# Mutations in a nanobody directed at a DUF3349 protein

The starting design was a 114-residue nanobody (VHH), modelled with all three CDR loops against a helical surface and adjoining loop of a DUF3349 domain-containing protein from Actinomycetes. Nothing was made or tested, so all structures and binding effects are predictions.

Target: MPTVPALEPQWLRETLAQVRAAYPGGIPDGDLDVVLAALWEGCSDRNFALVVETLTGVDRHVAYGVHVVAAARTASRERQRVAWVHAALAEHGWDPDAP

Starting binder: DVQLQESGGGLVQAGGSLRLSCAASGSVSNIPIMGWWRQAPGKEREFVARITPGGGTKLADSVKGRFTISIDSAENTLALQMNRLKPEDTAVYYCFAYNFERYWGQGTQVTVSS

Numbering is sequential along each chain, not by an antibody scheme. CDR1 lay against target A83, W84, H86, A87 and P96. CDR2 met target W84, A87, E91 and W94, while CDR3 reached target R79, Q80, A83, H86 and D97. Each candidate was made from and compared with the template, the best design so far.

## 1. Y98L

Binder Y98, in CDR3, rested against target A83 and H86 and hydrogen-bonded to H86. The predicted effect of Y98L was to reduce binding sharply, leaving no reliable pose. Leucine lacks both the ring and the hydroxyl, so it probably could not replace tyrosine's combination of packing and polar contact.

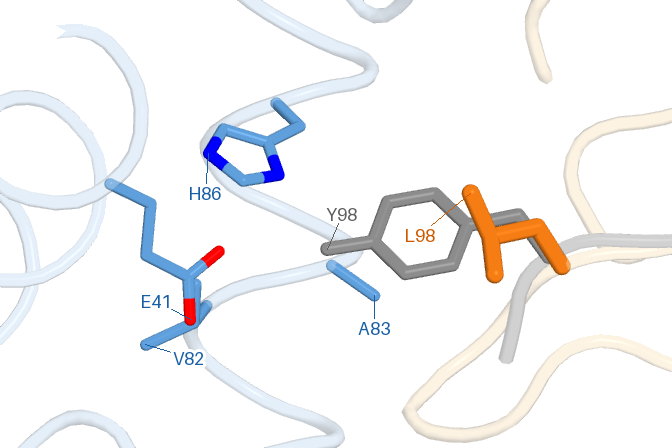
Y98L overlaid on the template pose near target A83 and H86, with the old side chain gray, the new one orange and target residues blue. In every panel, a dashed line is a polar contact in that particular model; the discussion ignores those that don't recur across predictions.

## 2. N99A

Binder N99, in CDR3, hydrogen-bonded to target Q80. The predicted outcome of N99A was a gain of affinity, and it became the template. Alanine only grazed target R79 and A83, while binder R50 gained a hydrogen bond to the target A90 backbone. A smaller side chain may have let the binder settle more favorably.

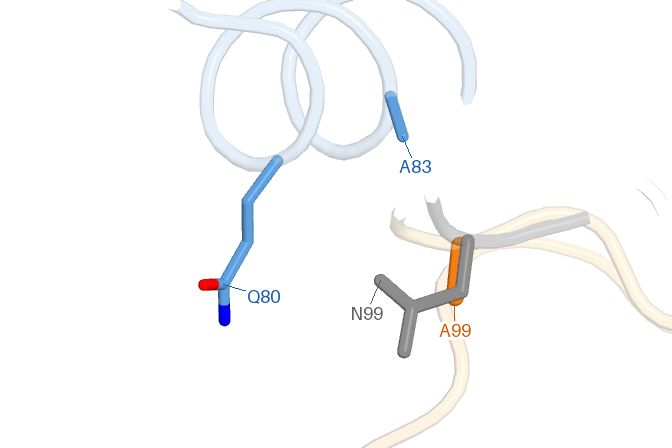
N99A beside target Q80 and A83.

## 3. Y98L

Y98L was repeated on the new template, where binder Y98 retained its contacts with target A83 and H86. Predicted binding worsened greatly, again without a dependable pose. Alanine next door evidently did not compensate for losing tyrosine.

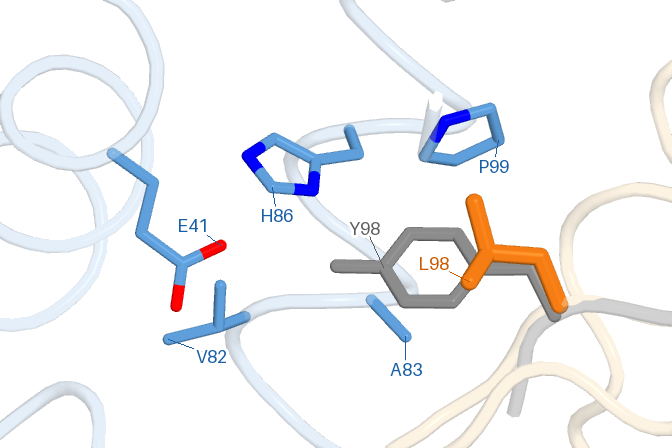
Y98L overlaid on the template pose near target V82, A83 and H86.

## 4. P32Y

Binder P32, in CDR1, lay against target A83 and W84. The P32Y variant was predicted to bind far less tightly than the template and could not be placed with confidence. Proline offers a compact nonpolar surface and restrains the backbone, and either property may have mattered.

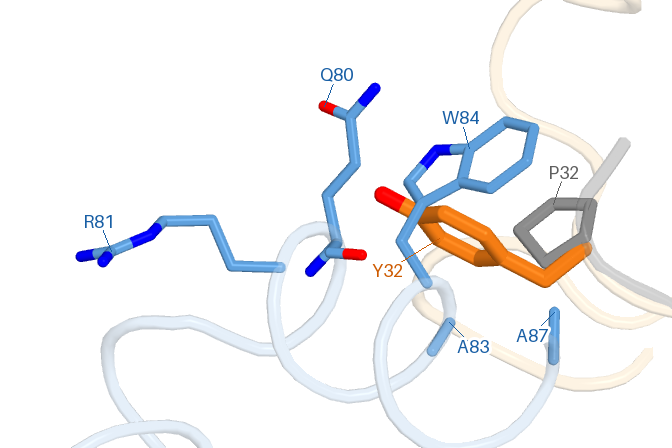
P32Y overlaid on the template pose near target A83, W84 and A87.

## 5. Y98W

Y98W enlarged the binder ring that contacted target A83 and H86. Its modelled effect was to weaken binding severely, and no credible pose emerged. Aromatic character alone was insufficient, suggesting that the site favored tyrosine's particular shape and hydrogen-bond geometry.

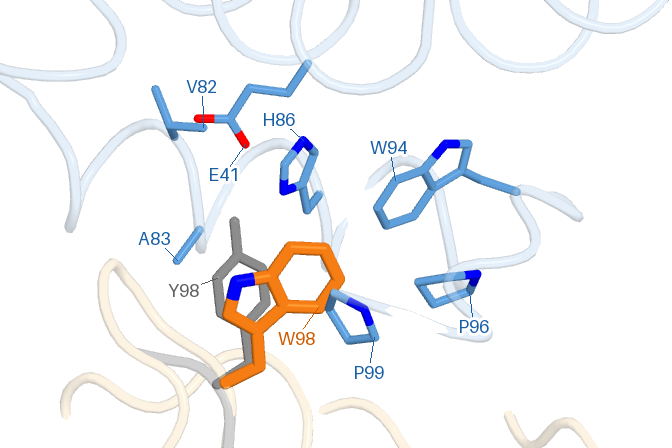
Y98W overlaid on the template pose near target A83, H86 and W94.

## 6. G55R

Binder G55, in CDR2, made marginal contact with target E91. For G55R, the predicted outcome was a large loss of affinity, with the pose uncertain. Although arginine can pair with glutamate, the loop may have needed a backbone conformation that glycine adopts more easily.

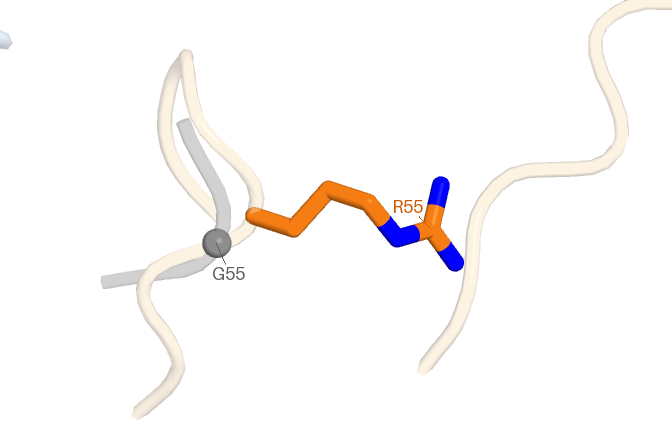
G55R, with no target residue near enough to be drawn.

## 7. P32L

P32L put an aliphatic side chain where binder P32 met target A83 and W84. Predicted binding fell steeply, and no trustworthy pose was found. Since leucine fared like tyrosine, hydrophobicity alone seemed unable to replace proline.

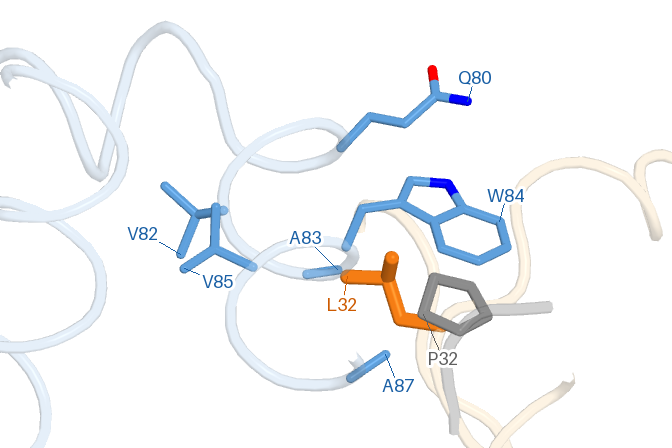
P32L overlaid on the template pose near target A83 and W84.

## 8. I31L and A99N

Binder I31, in CDR1, brushed target W84, and binder A99 brushed target R79 and A83. The variant carrying I31L and A99N was expected to bind far less tightly than the template and had no reliable pose. It both undid an earlier gain and altered CDR1, so neither mutation could be assigned the loss.

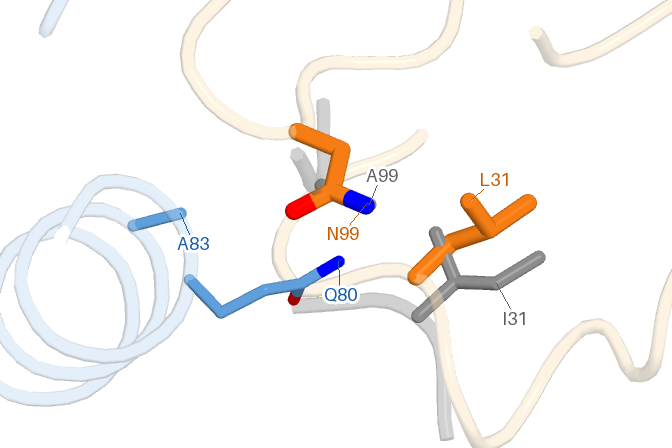
A99N and I31L, shown with target Q80 and A83.

## 9. T52V

Binder T52, in CDR2, touched target A87 and hydrogen-bonded to target E91. T52V was predicted to cut binding sharply, leaving the placement unresolved. Valine is similar in shape but has a methyl in place of the hydroxyl, which pointed to the bond with the glutamate as important.

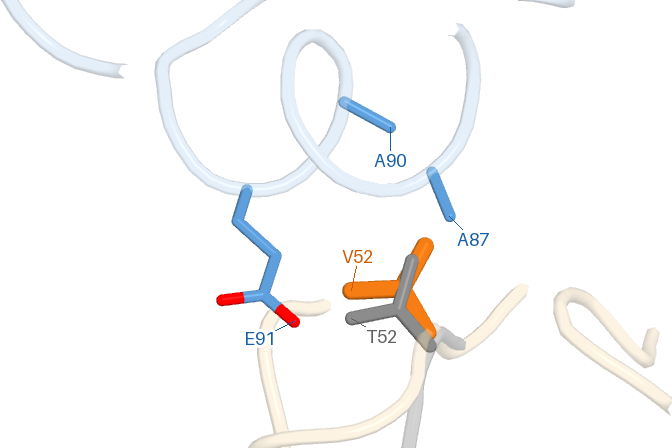
T52V overlaid on the template pose near target A87, A90 and E91.

## 10. R102Q

Binder R102, in CDR3, only skimmed target A98 in this template. The computed outcome of R102Q was a large loss of affinity, with no convincing pose. That slight contact did not explain the result, though positive charge may have been useful near target D97, its partner in the starting design.

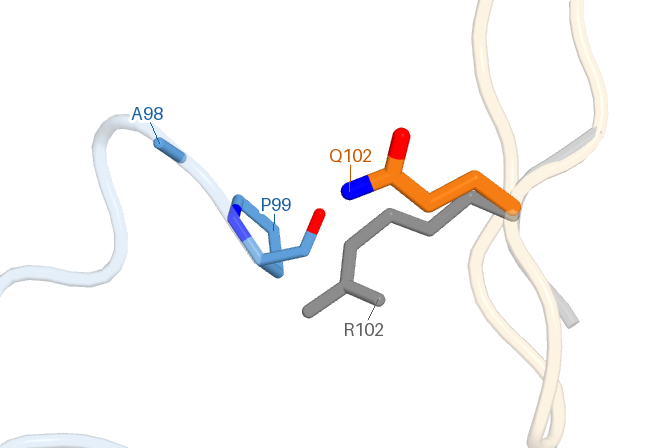
R102Q overlaid on the template pose near target A98 and P99.

## 11. A99L

Binder A99 lightly touched target R79 and A83. With A99L, predicted binding worsened. Leucine pressed against target Q80, but the added contact brought no benefit. Alanine had now outperformed both asparagine and leucine, consistent with limited room here.

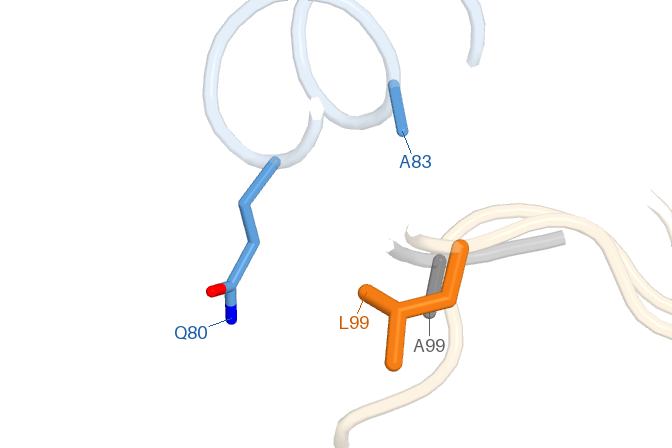
A99L beside target Q80 and A83.

## 12. N30D

Binder N30, in CDR1, sat at the fringe of target W84. The N30D variant was predicted to bind about as tightly as the template, which was retained. Aspartate grazed target Q80 and W84, while binder R50 lost its hydrogen bond and packing with target A90. This peripheral position apparently tolerated a negative charge.

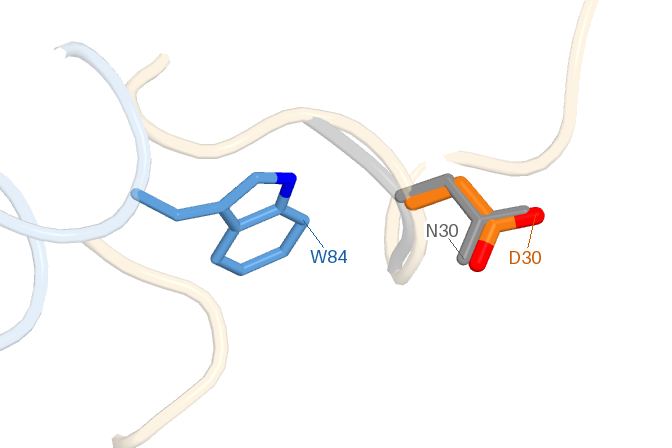
N30D beside target W84.

## 13. I31T

I31T introduced a smaller, polar residue where binder I31 brushed target W84. Its predicted effect was to reduce binding greatly, with no dependable pose. So light a contact could not account for this; isoleucine may instead have supported the shape of CDR1.

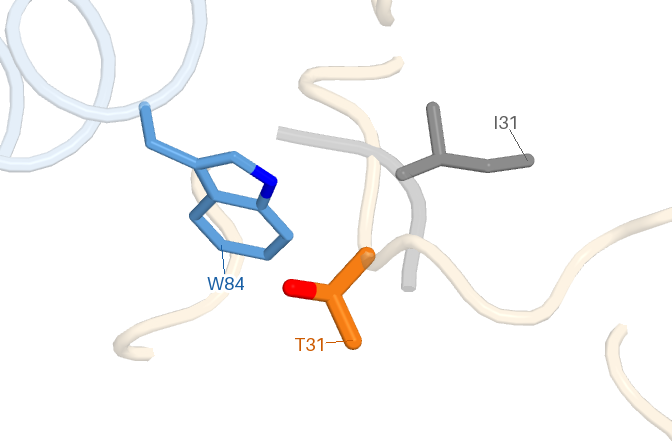
I31T overlaid on the template pose near target W84.

## 14. G56V

Binder G56, in CDR2, scarcely reached target E91. The predicted outcome of G56V was a gain of affinity, and it was carried forward. Valine lay against target E91, plausibly covering the nonpolar stem of that side chain. Binder I33 exchanged target H86 for P96, and binder R50 left target A90 and formed a salt bridge with D97, so the gain may also have reflected a shifted fit.

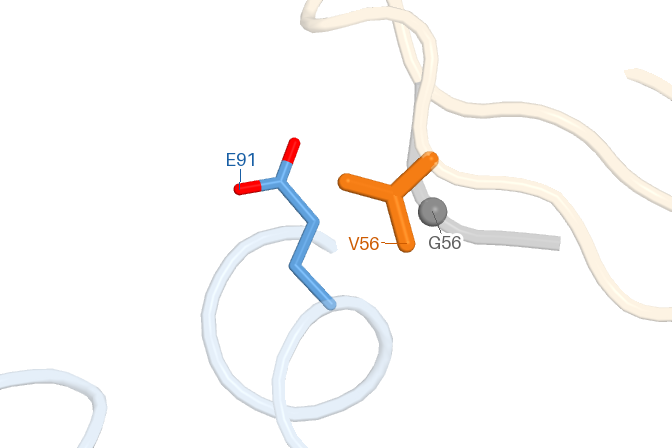
G56V beside target E91.

## 15. R102L

Binder R102 now made slight contact with target P96. With R102L, modelled binding worsened greatly and the pose became uncertain. Both polar and nonpolar neutral replacements had fared poorly, suggesting a role for arginine's charge or reach that the contacts did not reveal.

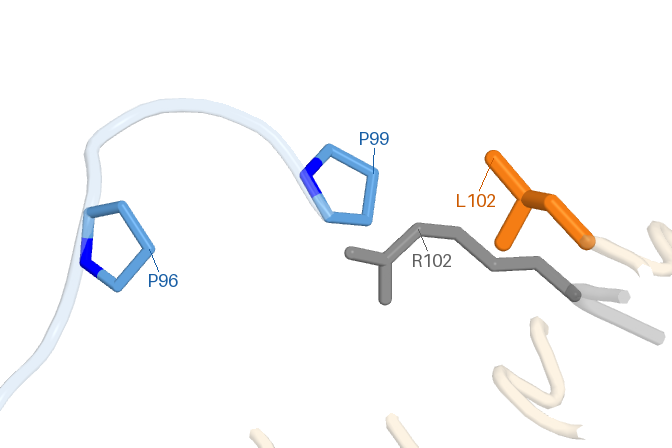
R102L, shown with target P96 and P99.

## 16. P32G

P32G removed the binder side chain resting on target A83 and W84. The variant was predicted to bind far less tightly than the template and lacked a credible pose. Smaller and larger replacements had all lost ground, implicating proline's specific shape or rigidity.

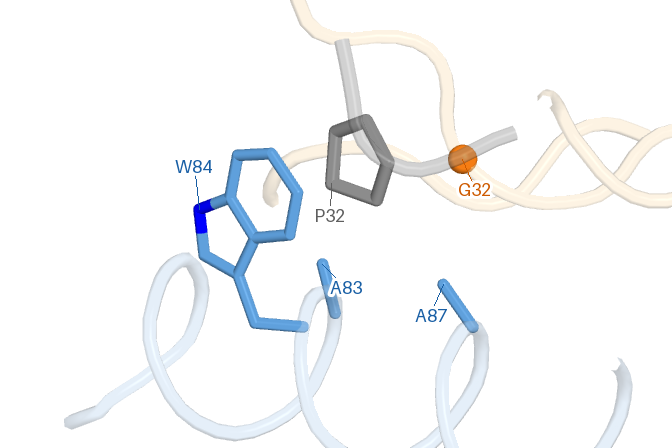
P32G, shown with target A83, W84 and A87.

## 17. I31L

I31L was tried alone, with binder I31 still at the edge of target W84. Its computed effect was to reduce binding sharply. Leucine kept that light contact, and the binder G54 backbone gained a hydrogen bond to target E91. However, binder I33 lost target P96, and binder R50 lost its salt bridge to target D97. As with threonine, a disturbance of CDR1 seemed likelier than a direct contact effect.

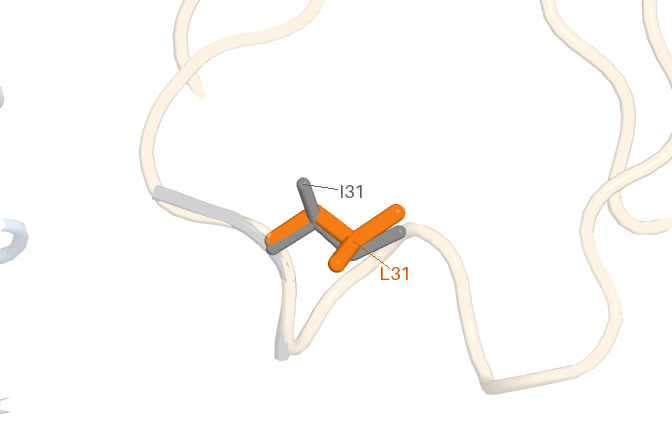
I31L, with no target residue within drawing distance.

## 18. P53A and F100S

Binder P53, in CDR2, lay against target W84, and binder F100, in CDR3, against target R79. The predicted outcome of P53A with F100S was a gain of affinity, and both were kept. Alanine preserved the contact with target W84, the S100 backbone hydrogen-bonded to target Q80, and binder R102 gained a hydrogen bond to the target P96 backbone. Smaller residues may have let the loops seat better, but neither mutation was tested alone.

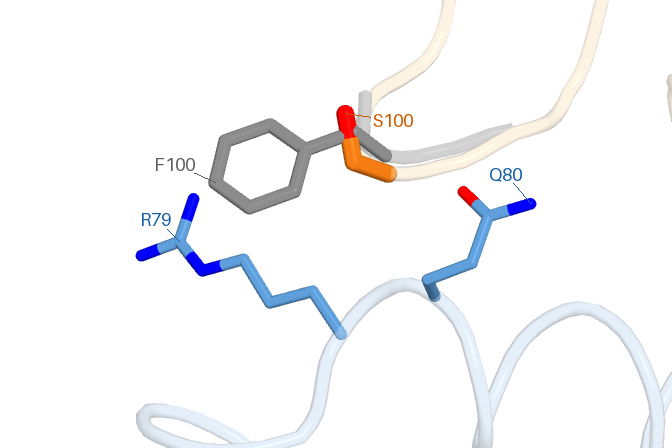
F100S beside target R79 and Q80.

## 19. Final design and target preferences

The best design carried P53A, G56V, N99A and F100S. It was predicted to bind far better than the start, with a confidently modelled interface.

Final binder: DVQLQESGGGLVQAGGSLRLSCAASGSVSNIPIMGWWRQAPGKEREFVARITAGGVTKLADSVKGRFTISIDSAENTLALQMNRLKPEDTAVYYCFAYASERYWGQGTQVTVSS

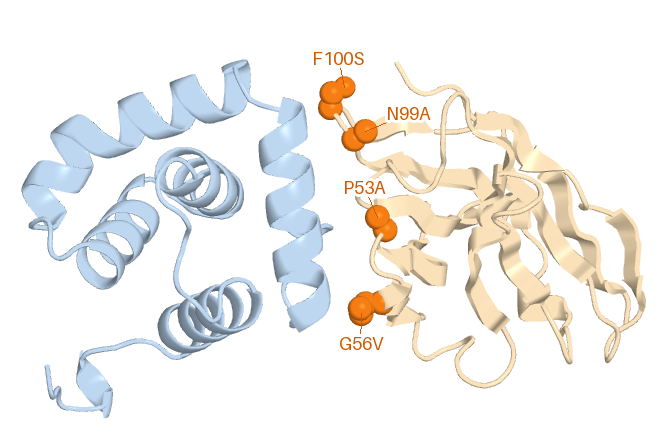
The final complex, with the target pale blue, the binder pale orange and the mutated side chains as orange spheres.

The predictions favored binder P32 against target A83 and W84, binder Y98 hydrogen-bonded to target H86, and the binder T52 hydroxyl at target E91, with nonpolar V56 alongside. Small residues suited binder position 99 and, as a pair, positions 53 and 100. The final interface also included binder I33 against target A87 and P96, binder framework W37 against target D97, and salt bridges from binder R50 to target D97 and binder E101 to target R79, although these binder positions were never varied.

The predictions argued against replacing binder P32, T52 or Y98, enlarging A99, or neutralizing R102. They also favored keeping binder I31 and G55 despite their slight contacts, probably to preserve the loop shapes that fitted this target.